# Reading a nanobody interface on a heavy metal-binding protein

How do you grip a surface that mixes sulfur-containing side chains and histidines with acids, a lysine and bare backbone? Polar groups need partners when they are buried, while nonpolar patches need a close fit. That is the problem posed by our target, a heavy metal-binding family protein from Ruminococcus, or possibly one domain of it. Nothing here is measured in the laboratory: structures and binding effects alike are computed.

Here is the target: MVKMTLGVEGMMCPHCEAHVNEDISKAFKVESVVSDHDANTTVVVAEAAISEGELKKVIDEAGYKLVSYACENA

And here is the starting nanobody: QVQLQESGGGLVQPGGSLRLSCIASGRTLSIAPMGWFRQVPGKERTFVSGINWVTDRTYYVNSVKGRFTISRDRAKNTVYLQMNSLKPEDTAVYYCAAFDRRDAKSYWGQGTQVTVSS

Structure prediction before any mutation:
Amino acid sequence: MVKMTLGVEGMMCPHCEAHVNEDISKAFKVESVVSDHDANTTVVVAEAAISEGELKKVIDEAGYKLVSYACENA
Amino acid sequence: QVQLQESGGGLVQPGGSLRLSCIASGRTLSIAPMGWFRQVPGKERTFVSGINWVTDRTYYVNSVKGRFTISRDRAKNTVYLQMNSLKPEDTAVYYCAAFDRRDAKSYWGQGTQVTVSS
Repeated sequence: MVKMTLGVEGMMCPHCEAHVNEDISKAFKVESVVSDHDANTTVVVAEAAISEGELKKVIDEAGYKLVSYACENA
Repeated sequence: QVQLQESGGGLVQPGGSLRLSCIASGRTLSIAPMGWFRQVPGKERTFVSGINWVTDRTYYVNSVKGRFTISRDRAKNTVYLQMNSLKPEDTAVYYCAAFDRRDAKSYWGQGTQVTVSS
């Protein structure tokens, strides 16, 4: 498993969290997606790494901003 | 830098209506999430309604669904909150908030008082 921790700016409420979770889950095969608008984070766990560029495209199309990316084996 | 200016608050009887406006202005805007929060003294500010300018998604907290309608005028960088069937529990200071994707920052207005009382 791979854990990707994203810094995401622009999530202002739980609906924004759900929006990000939904769009990532639709675009990629993931084990989990958890967004936290207070911490400005989205944590994605998947069998294979998803590149920063691929995630940035999804985040941008949702109207938010990807500001950091970290990937580690889980 | 983004400036948000609210208007339209006031005193109204239960069952009445108000329309709030929030105009976003500033140098080169790329607003995406924009909407309304409200705060009662001594409590945390809570989400009321929002719109995502990129996706056109609209959101409402359950307690206002069917009574409040959020809309926008893209040419004026303005969002509106039409508040119908107002109840005393809707009494609060209403804040406009917006996220500008260009500088990746969230902005807040000064607030407008809405009072629903007999």

Numbering is sequential along each chain and follows no antibody scheme. Every substitution is in the nanobody, and each variant is built on the running best, initially the starting design.

## The binding loops around target G63 and Y64

We begin with P33→D and S106→T. One would expect this variant to bind far more weakly than the running best. P33, in CDR1, rests against target Y64, while S106, in CDR3, only grazes target M12. The variant has no reliable pose. Trading a nonpolar ring for a charge beside tyrosine could be costly, though this pair alone cannot show that.

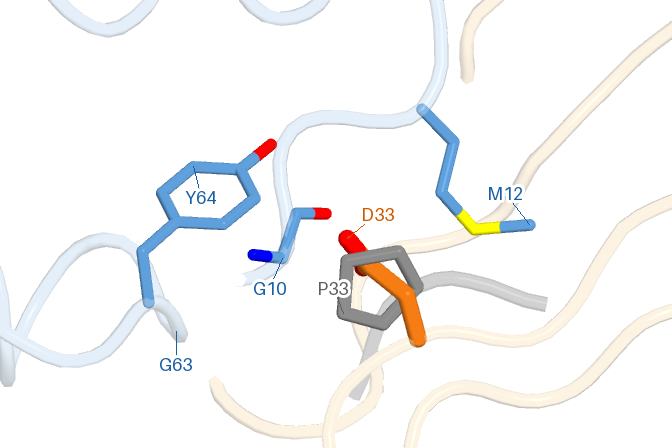
P33→D near target M12 and Y64, with the old side chain gray, the new one orange and target residues blue. In every panel, a dashed line is a polar contact in that particular model; the text counts only contacts that most of the models share.

With V54→I and A98→T applied, binding is presumably reduced. V54 in CDR2 lies against target G63, and A98 in CDR3 brushes target M12. Both side chains grow, which may disturb the fit, but the modelled complex is too uncertain to say where.

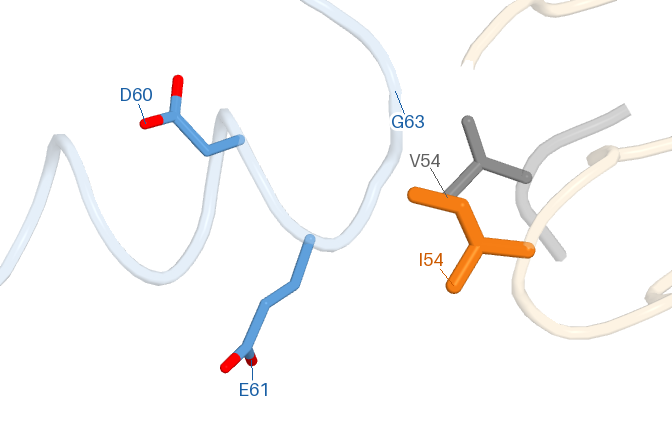
V54→I near target D60, E61 and G63.

In the event of N52→G and R102→E, affinity will probably decrease. N52 in CDR2 hydrogen-bonds to the backbone of target A62, something a glycine has no side chain to do. Meanwhile, CDR3 position 102 reverses its charge at the fringe of target K65. Glutamate near lysine sounds attractive, yet no dependable pose emerges.

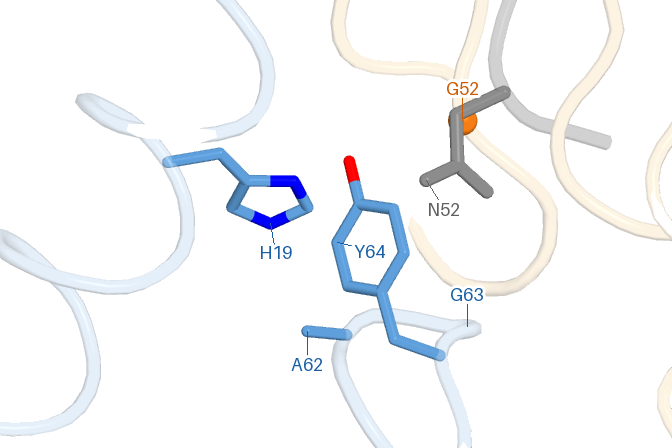
N52→G near target H19, A62, G63 and Y64.

## CDR3 and the patch between target E9 and K65

Now take A98→W with F99→T. We would expect much weaker binding. F99 spreads its ring across target E9, G10, Y64 and K65. Threonine cannot cover that area, and a tryptophan next door need not point the same way. The model cannot place this variant with confidence.

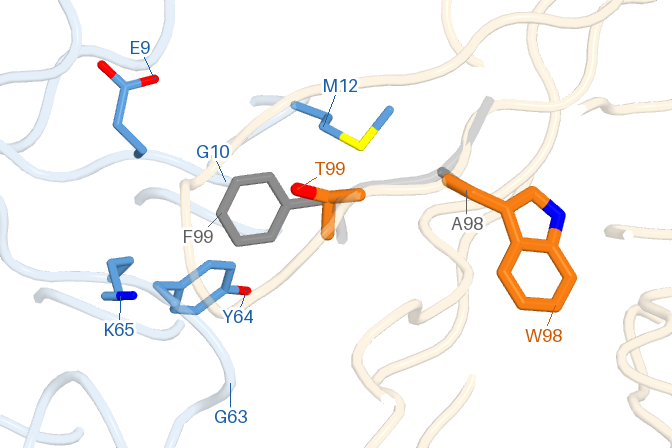
F99→T and A98→W, laid onto the earlier design's pose, near target E9, G10, M12, Y64 and K65.

With R57→S and F99→L, binding is presumably greatly reduced. R57 in CDR2 leans on target H19 and forms salt bridges with target E22 and D23, although it also sits near the like charge of target K26. Serine gives up that reach and charge, while leucine stays hydrophobic but lacks the flat face of F99. The pose becomes uncertain, and either change could be responsible.

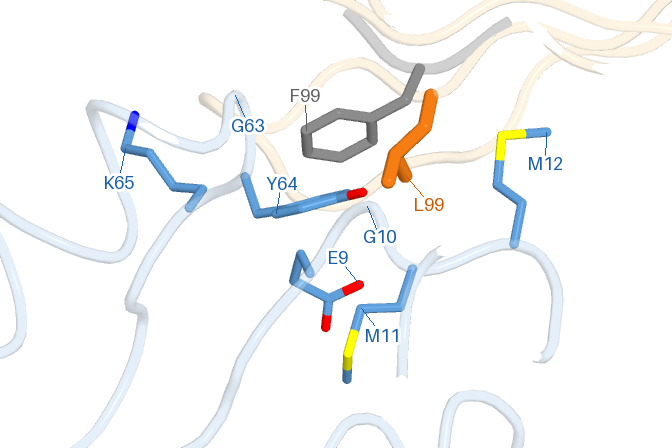
F99→L, laid onto the earlier design's pose, near target E9, G10, Y64 and K65.

Make the substitutions Y59→L and F99→M, and affinity will probably fall sharply. Y59 in CDR2 packs against target H15, so aromatic rings disappear from two separate parts of the interface. No trustworthy pose results, which suggests that hydrophobicity alone is not enough at one or both positions.

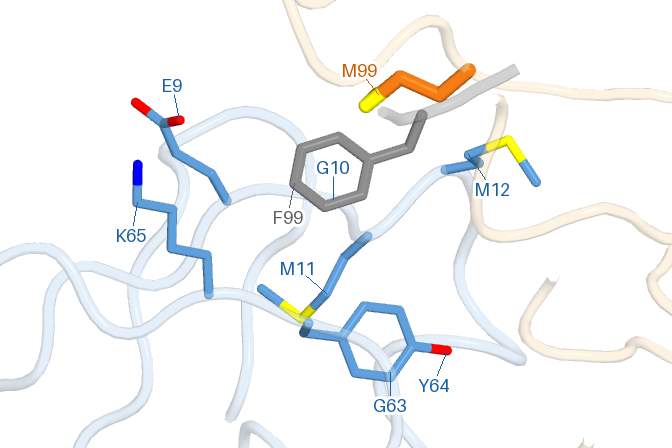
F99→M near target E9, G10, Y64 and K65.

One would expect the R57→L, F99→K variant to bind far more weakly. Leucine cannot pair with the target's acids as R57 does. Lysine at 99 might seek target E9, but it would also bring a positive charge toward target K65. Again, the binding geometry is unresolved.

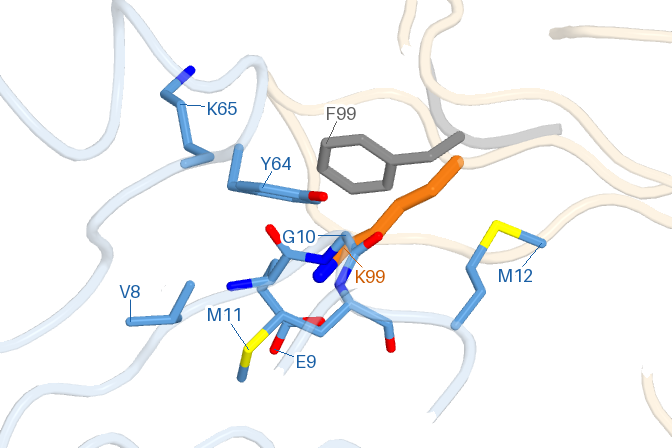
F99→K, laid onto the earlier design's pose, near target E9, G10, Y64 and K65.

## The target's histidines and the neighboring surface

With T55→V and S106→T applied, binding is presumably enhanced. In CDR2, V55 touches target H19 and A62 just as threonine did, and T106 still only skims target M12. Valine replaces a hydroxyl with a methyl group, plausibly making this contact cheaper to bury, although the two substitutions share the credit. This becomes the running best. Since T106 is tolerated here, P33→D looks the likelier problem in our opening variant.

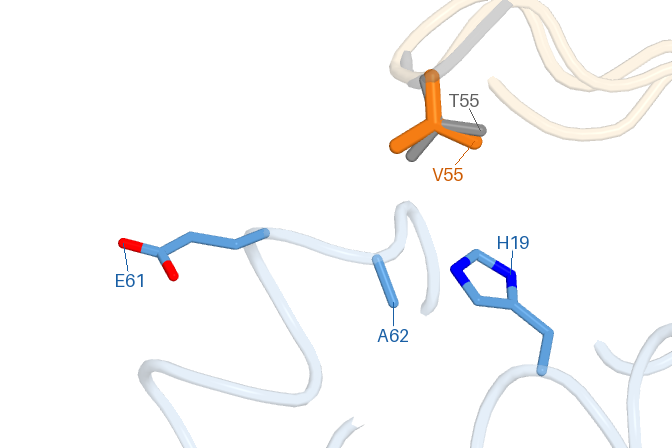
T55→V near target H19, E61 and A62.

In the event of A32→L and Y59→F, affinity will probably drop steeply. A32 in CDR1 sits against target G63, where leucine may be too bulky. Phenylalanine keeps the ring that meets target H15 but loses the hydroxyl. Without a reliable pose, we cannot separate these effects.

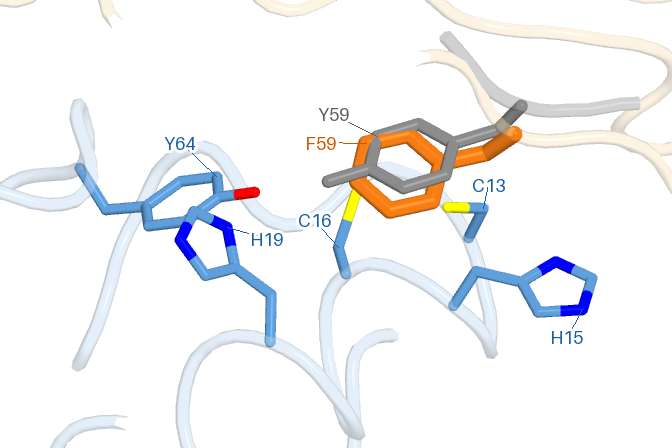
Y59→F near target C13, H15, H19 and Y64.

For A32→Q with P33→E, we would expect much weaker binding. In the running best, A32 meets target G63, and P33 lies on target M12 and Y64. The variant puts long polar side chains in place of this compact, nonpolar pair, and its placement is uncertain. An acid at 33 has now twice accompanied a large predicted loss.

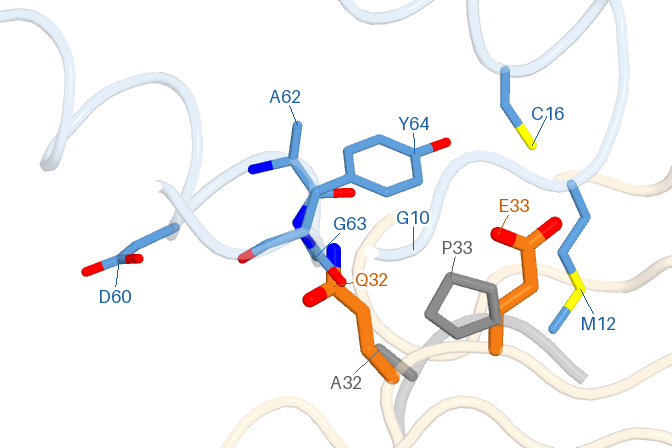
P33→E and A32→Q, laid onto the earlier design's pose, near target M12, G63 and Y64.

With N52→M and Y59→V, binding is presumably greatly reduced. Methionine cannot reproduce the asparagine's hydrogen bond to the backbone of target A62, and valine offers target H15 much less surface than tyrosine. The model finds no convincing arrangement.

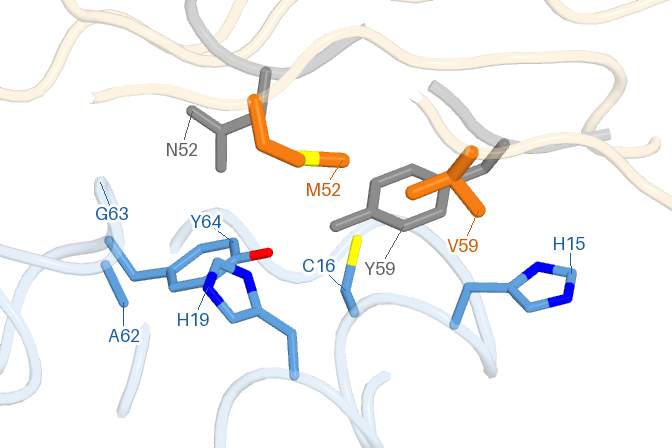
N52→M and Y59→V near target H15, H19, A62 and Y64.

Given Y59→S and A97→V, affinity will probably decrease. This time we have a pose to inspect. S59 still touches target H15, and V97 in CDR3 packs against target M12, which alanine hardly reached. But V55 loses target H19, and R57 switches its salt bridge from target E22 to D23. Closer packing at the methionine apparently does not make up for the changes around CDR2.

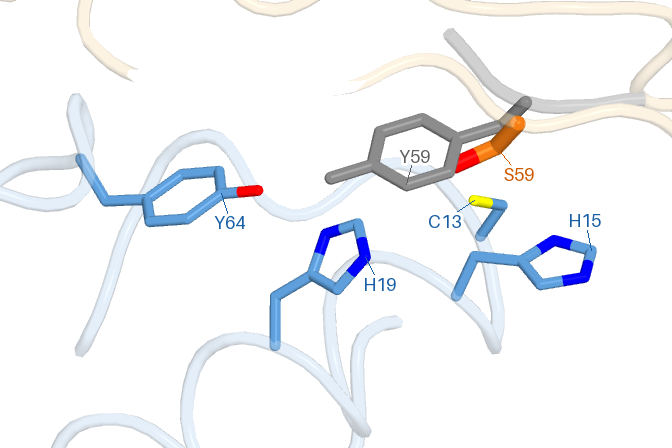
Y59→S near target C13, H15, H19 and Y64.

## The charged edges of the site

One would expect R57→Q with A98→F to bind more weakly than the running best. R57 lies on target H19 and pairs with target E22, whereas Q57 holds no lasting contact. F98, for all its size, still barely reaches target M12. Elsewhere, V54 gains target A62 and R101 forms a salt bridge with target D60, while A32 leaves target G63. Losing the arginine's contacts is a plausible cause of the predicted decline.

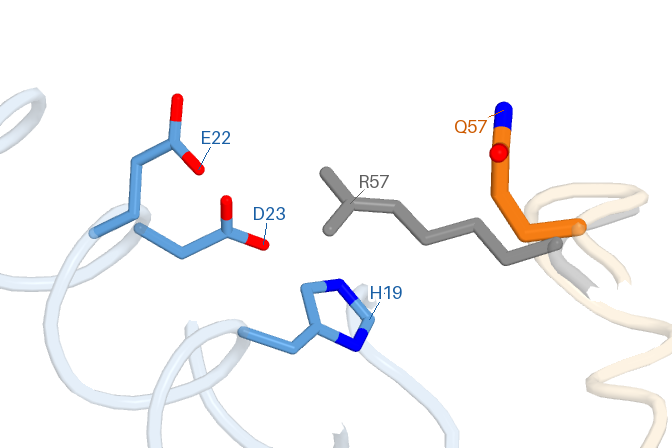
R57→Q near target H19, E22 and D23.

With A32→V and R101→H applied, binding is presumably reduced. V32 stays on target G63. In CDR3, R101 packs on target G63 and Y64; H101 instead meets target D60, Y64 and K65, hydrogen-bonding to the backbone of Y64 and, through its own backbone, to K65. R102 also gains a backbone hydrogen bond to target K65, while V54 loses target G63. Notice that these added bonds do not buy a better prediction, and the contacts do not clearly explain why.

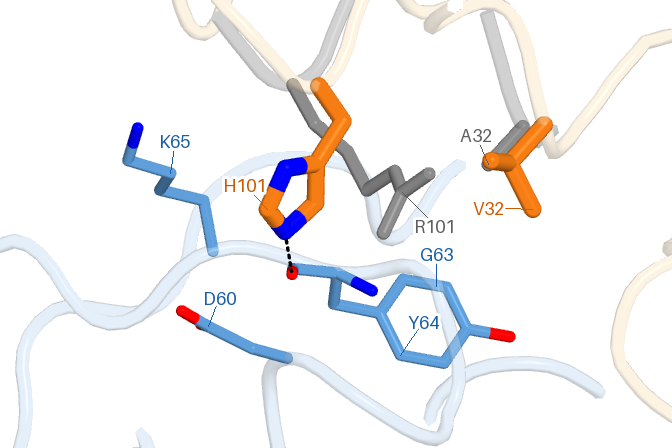
R101→H and A32→V near target D60, G63, Y64 and K65.

In the event of Y59→F and F99→Y, affinity will probably fall sharply. We merely remove a hydroxyl from the ring at target H15 and add one to the ring beside target G10 and Y64, yet the pose is no longer dependable. Perhaps the first hydroxyl is useful, or the second is hard to accommodate, or both.

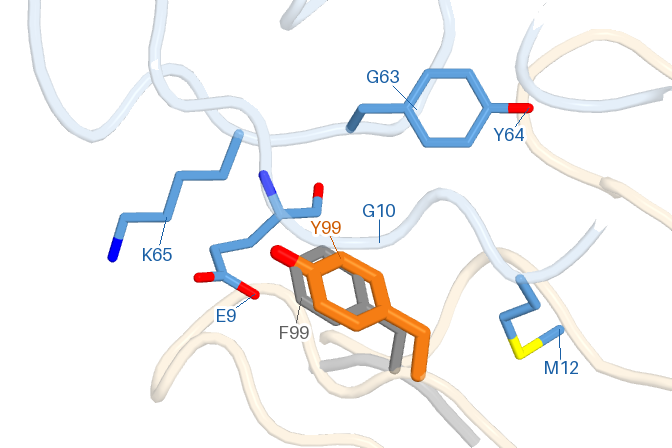
F99→Y near target E9, G10, Y64 and K65.

From F99→Q with A104→D, one would expect far weaker binding. Glutamine replaces the broad nonpolar face of F99 with a polar amide. A104, also in CDR3, lies against target E9, so aspartate would bring two negative charges together. Both changes look unfavorable, and the model settles on no clear pose.

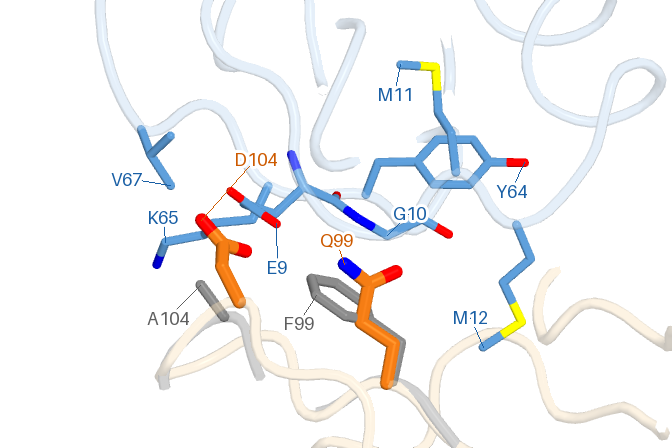
F99→Q and A104→D, laid onto the earlier design's pose, near target E9, G10, Y64 and K65.

## CDR1 and CDR2 beside target G63

With L29→D and A32→G applied, binding is presumably greatly enhanced. Position 29 in CDR1 has no persistent target contact before or after, and G32 only brushes target G63, where alanine packed. The contacts do not explain the gain. Extra room or backbone freedom at 32 would fit the predicted losses in variants with larger residues there, but D29 could also influence the loop. Both carry forward in the new running best.

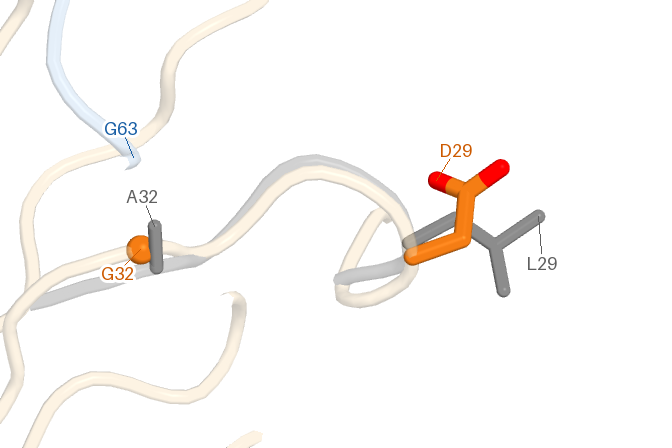
A32→G and L29→D, with target G63.

If we introduce V54→P and V55→I, affinity will probably drop steeply. P54 loses the valine's contact with target G63, while I55 remains against target H19. N52 gains hydrogen bonds to target H19 and Y64, evidently without compensating. Proline restricts the backbone and may reshape CDR2, though the larger isoleucine could contribute.

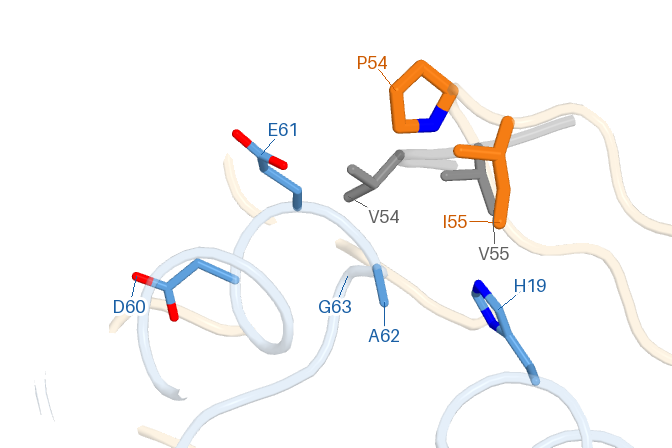
V54→P and V55→I near target H19, A62 and G63.

One would expect I31→L with T58→I to bind more tightly than the running best. Neither position, in CDR1 and CDR2 respectively, keeps a steady target contact before or after. Any benefit is presumably indirect, perhaps through the nanobody's own packing. Both substitutions are kept.

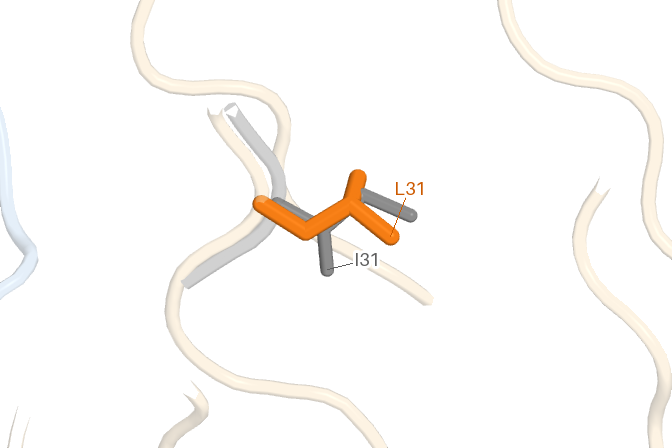
I31→L, with no target residue close enough to be drawn.

## What this target asks of a binder

That last variant is the best overall, with a confidently modelled interface and much stronger predicted binding than the start. It carries L29→D, I31→L, A32→G, T55→V, T58→I and S106→T.

Its sequence is: QVQLQESGGGLVQPGGSLRLSCIASGRTDSLGPMGWFRQVPGKERTFVSGINWVVDRIYYVNSVKGRFTISRDRAKNTVYLQMNSLKPEDTAVYYCAAFDRRDAKTYWGQGTQVTVSS

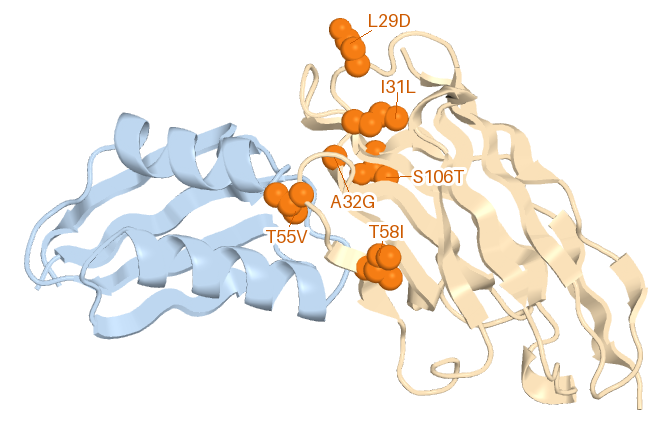
The whole final complex, with the target pale blue, the binder pale orange and side chains that differ from the start as orange spheres.

The predictions favor a nonpolar core, with phenylalanine at 99 across target E9, G10, Y64 and K65, and proline at 33 against target M12 and Y64. Framework residues F37 and F47 cover target M12 and C13. Small A104 fits against target E9 and K65, and R101 rests on target G63.

In CDR2, they favor asparagine at 52 to hydrogen-bond with the backbone of target A62, and compact valines at 54 and 55 against target G63 and A62. Arginine at 57 packs on and hydrogen-bonds to target H19 while pairing with target E22. Tyrosine at 59 meets target H15, which also forms a hydrogen bond with the backbone of framework Y60.

They disfavor replacing F99 or Y59, adding bulk at 32 or 98, placing acids at 33 or 104, putting proline at 54, and removing the arginine at 57. Because substitutions always come in pairs, each of these warnings is an inference. Overall, the predictions favor preserving the central contacts and making modest adjustments around them, including at positions that hardly touch the target.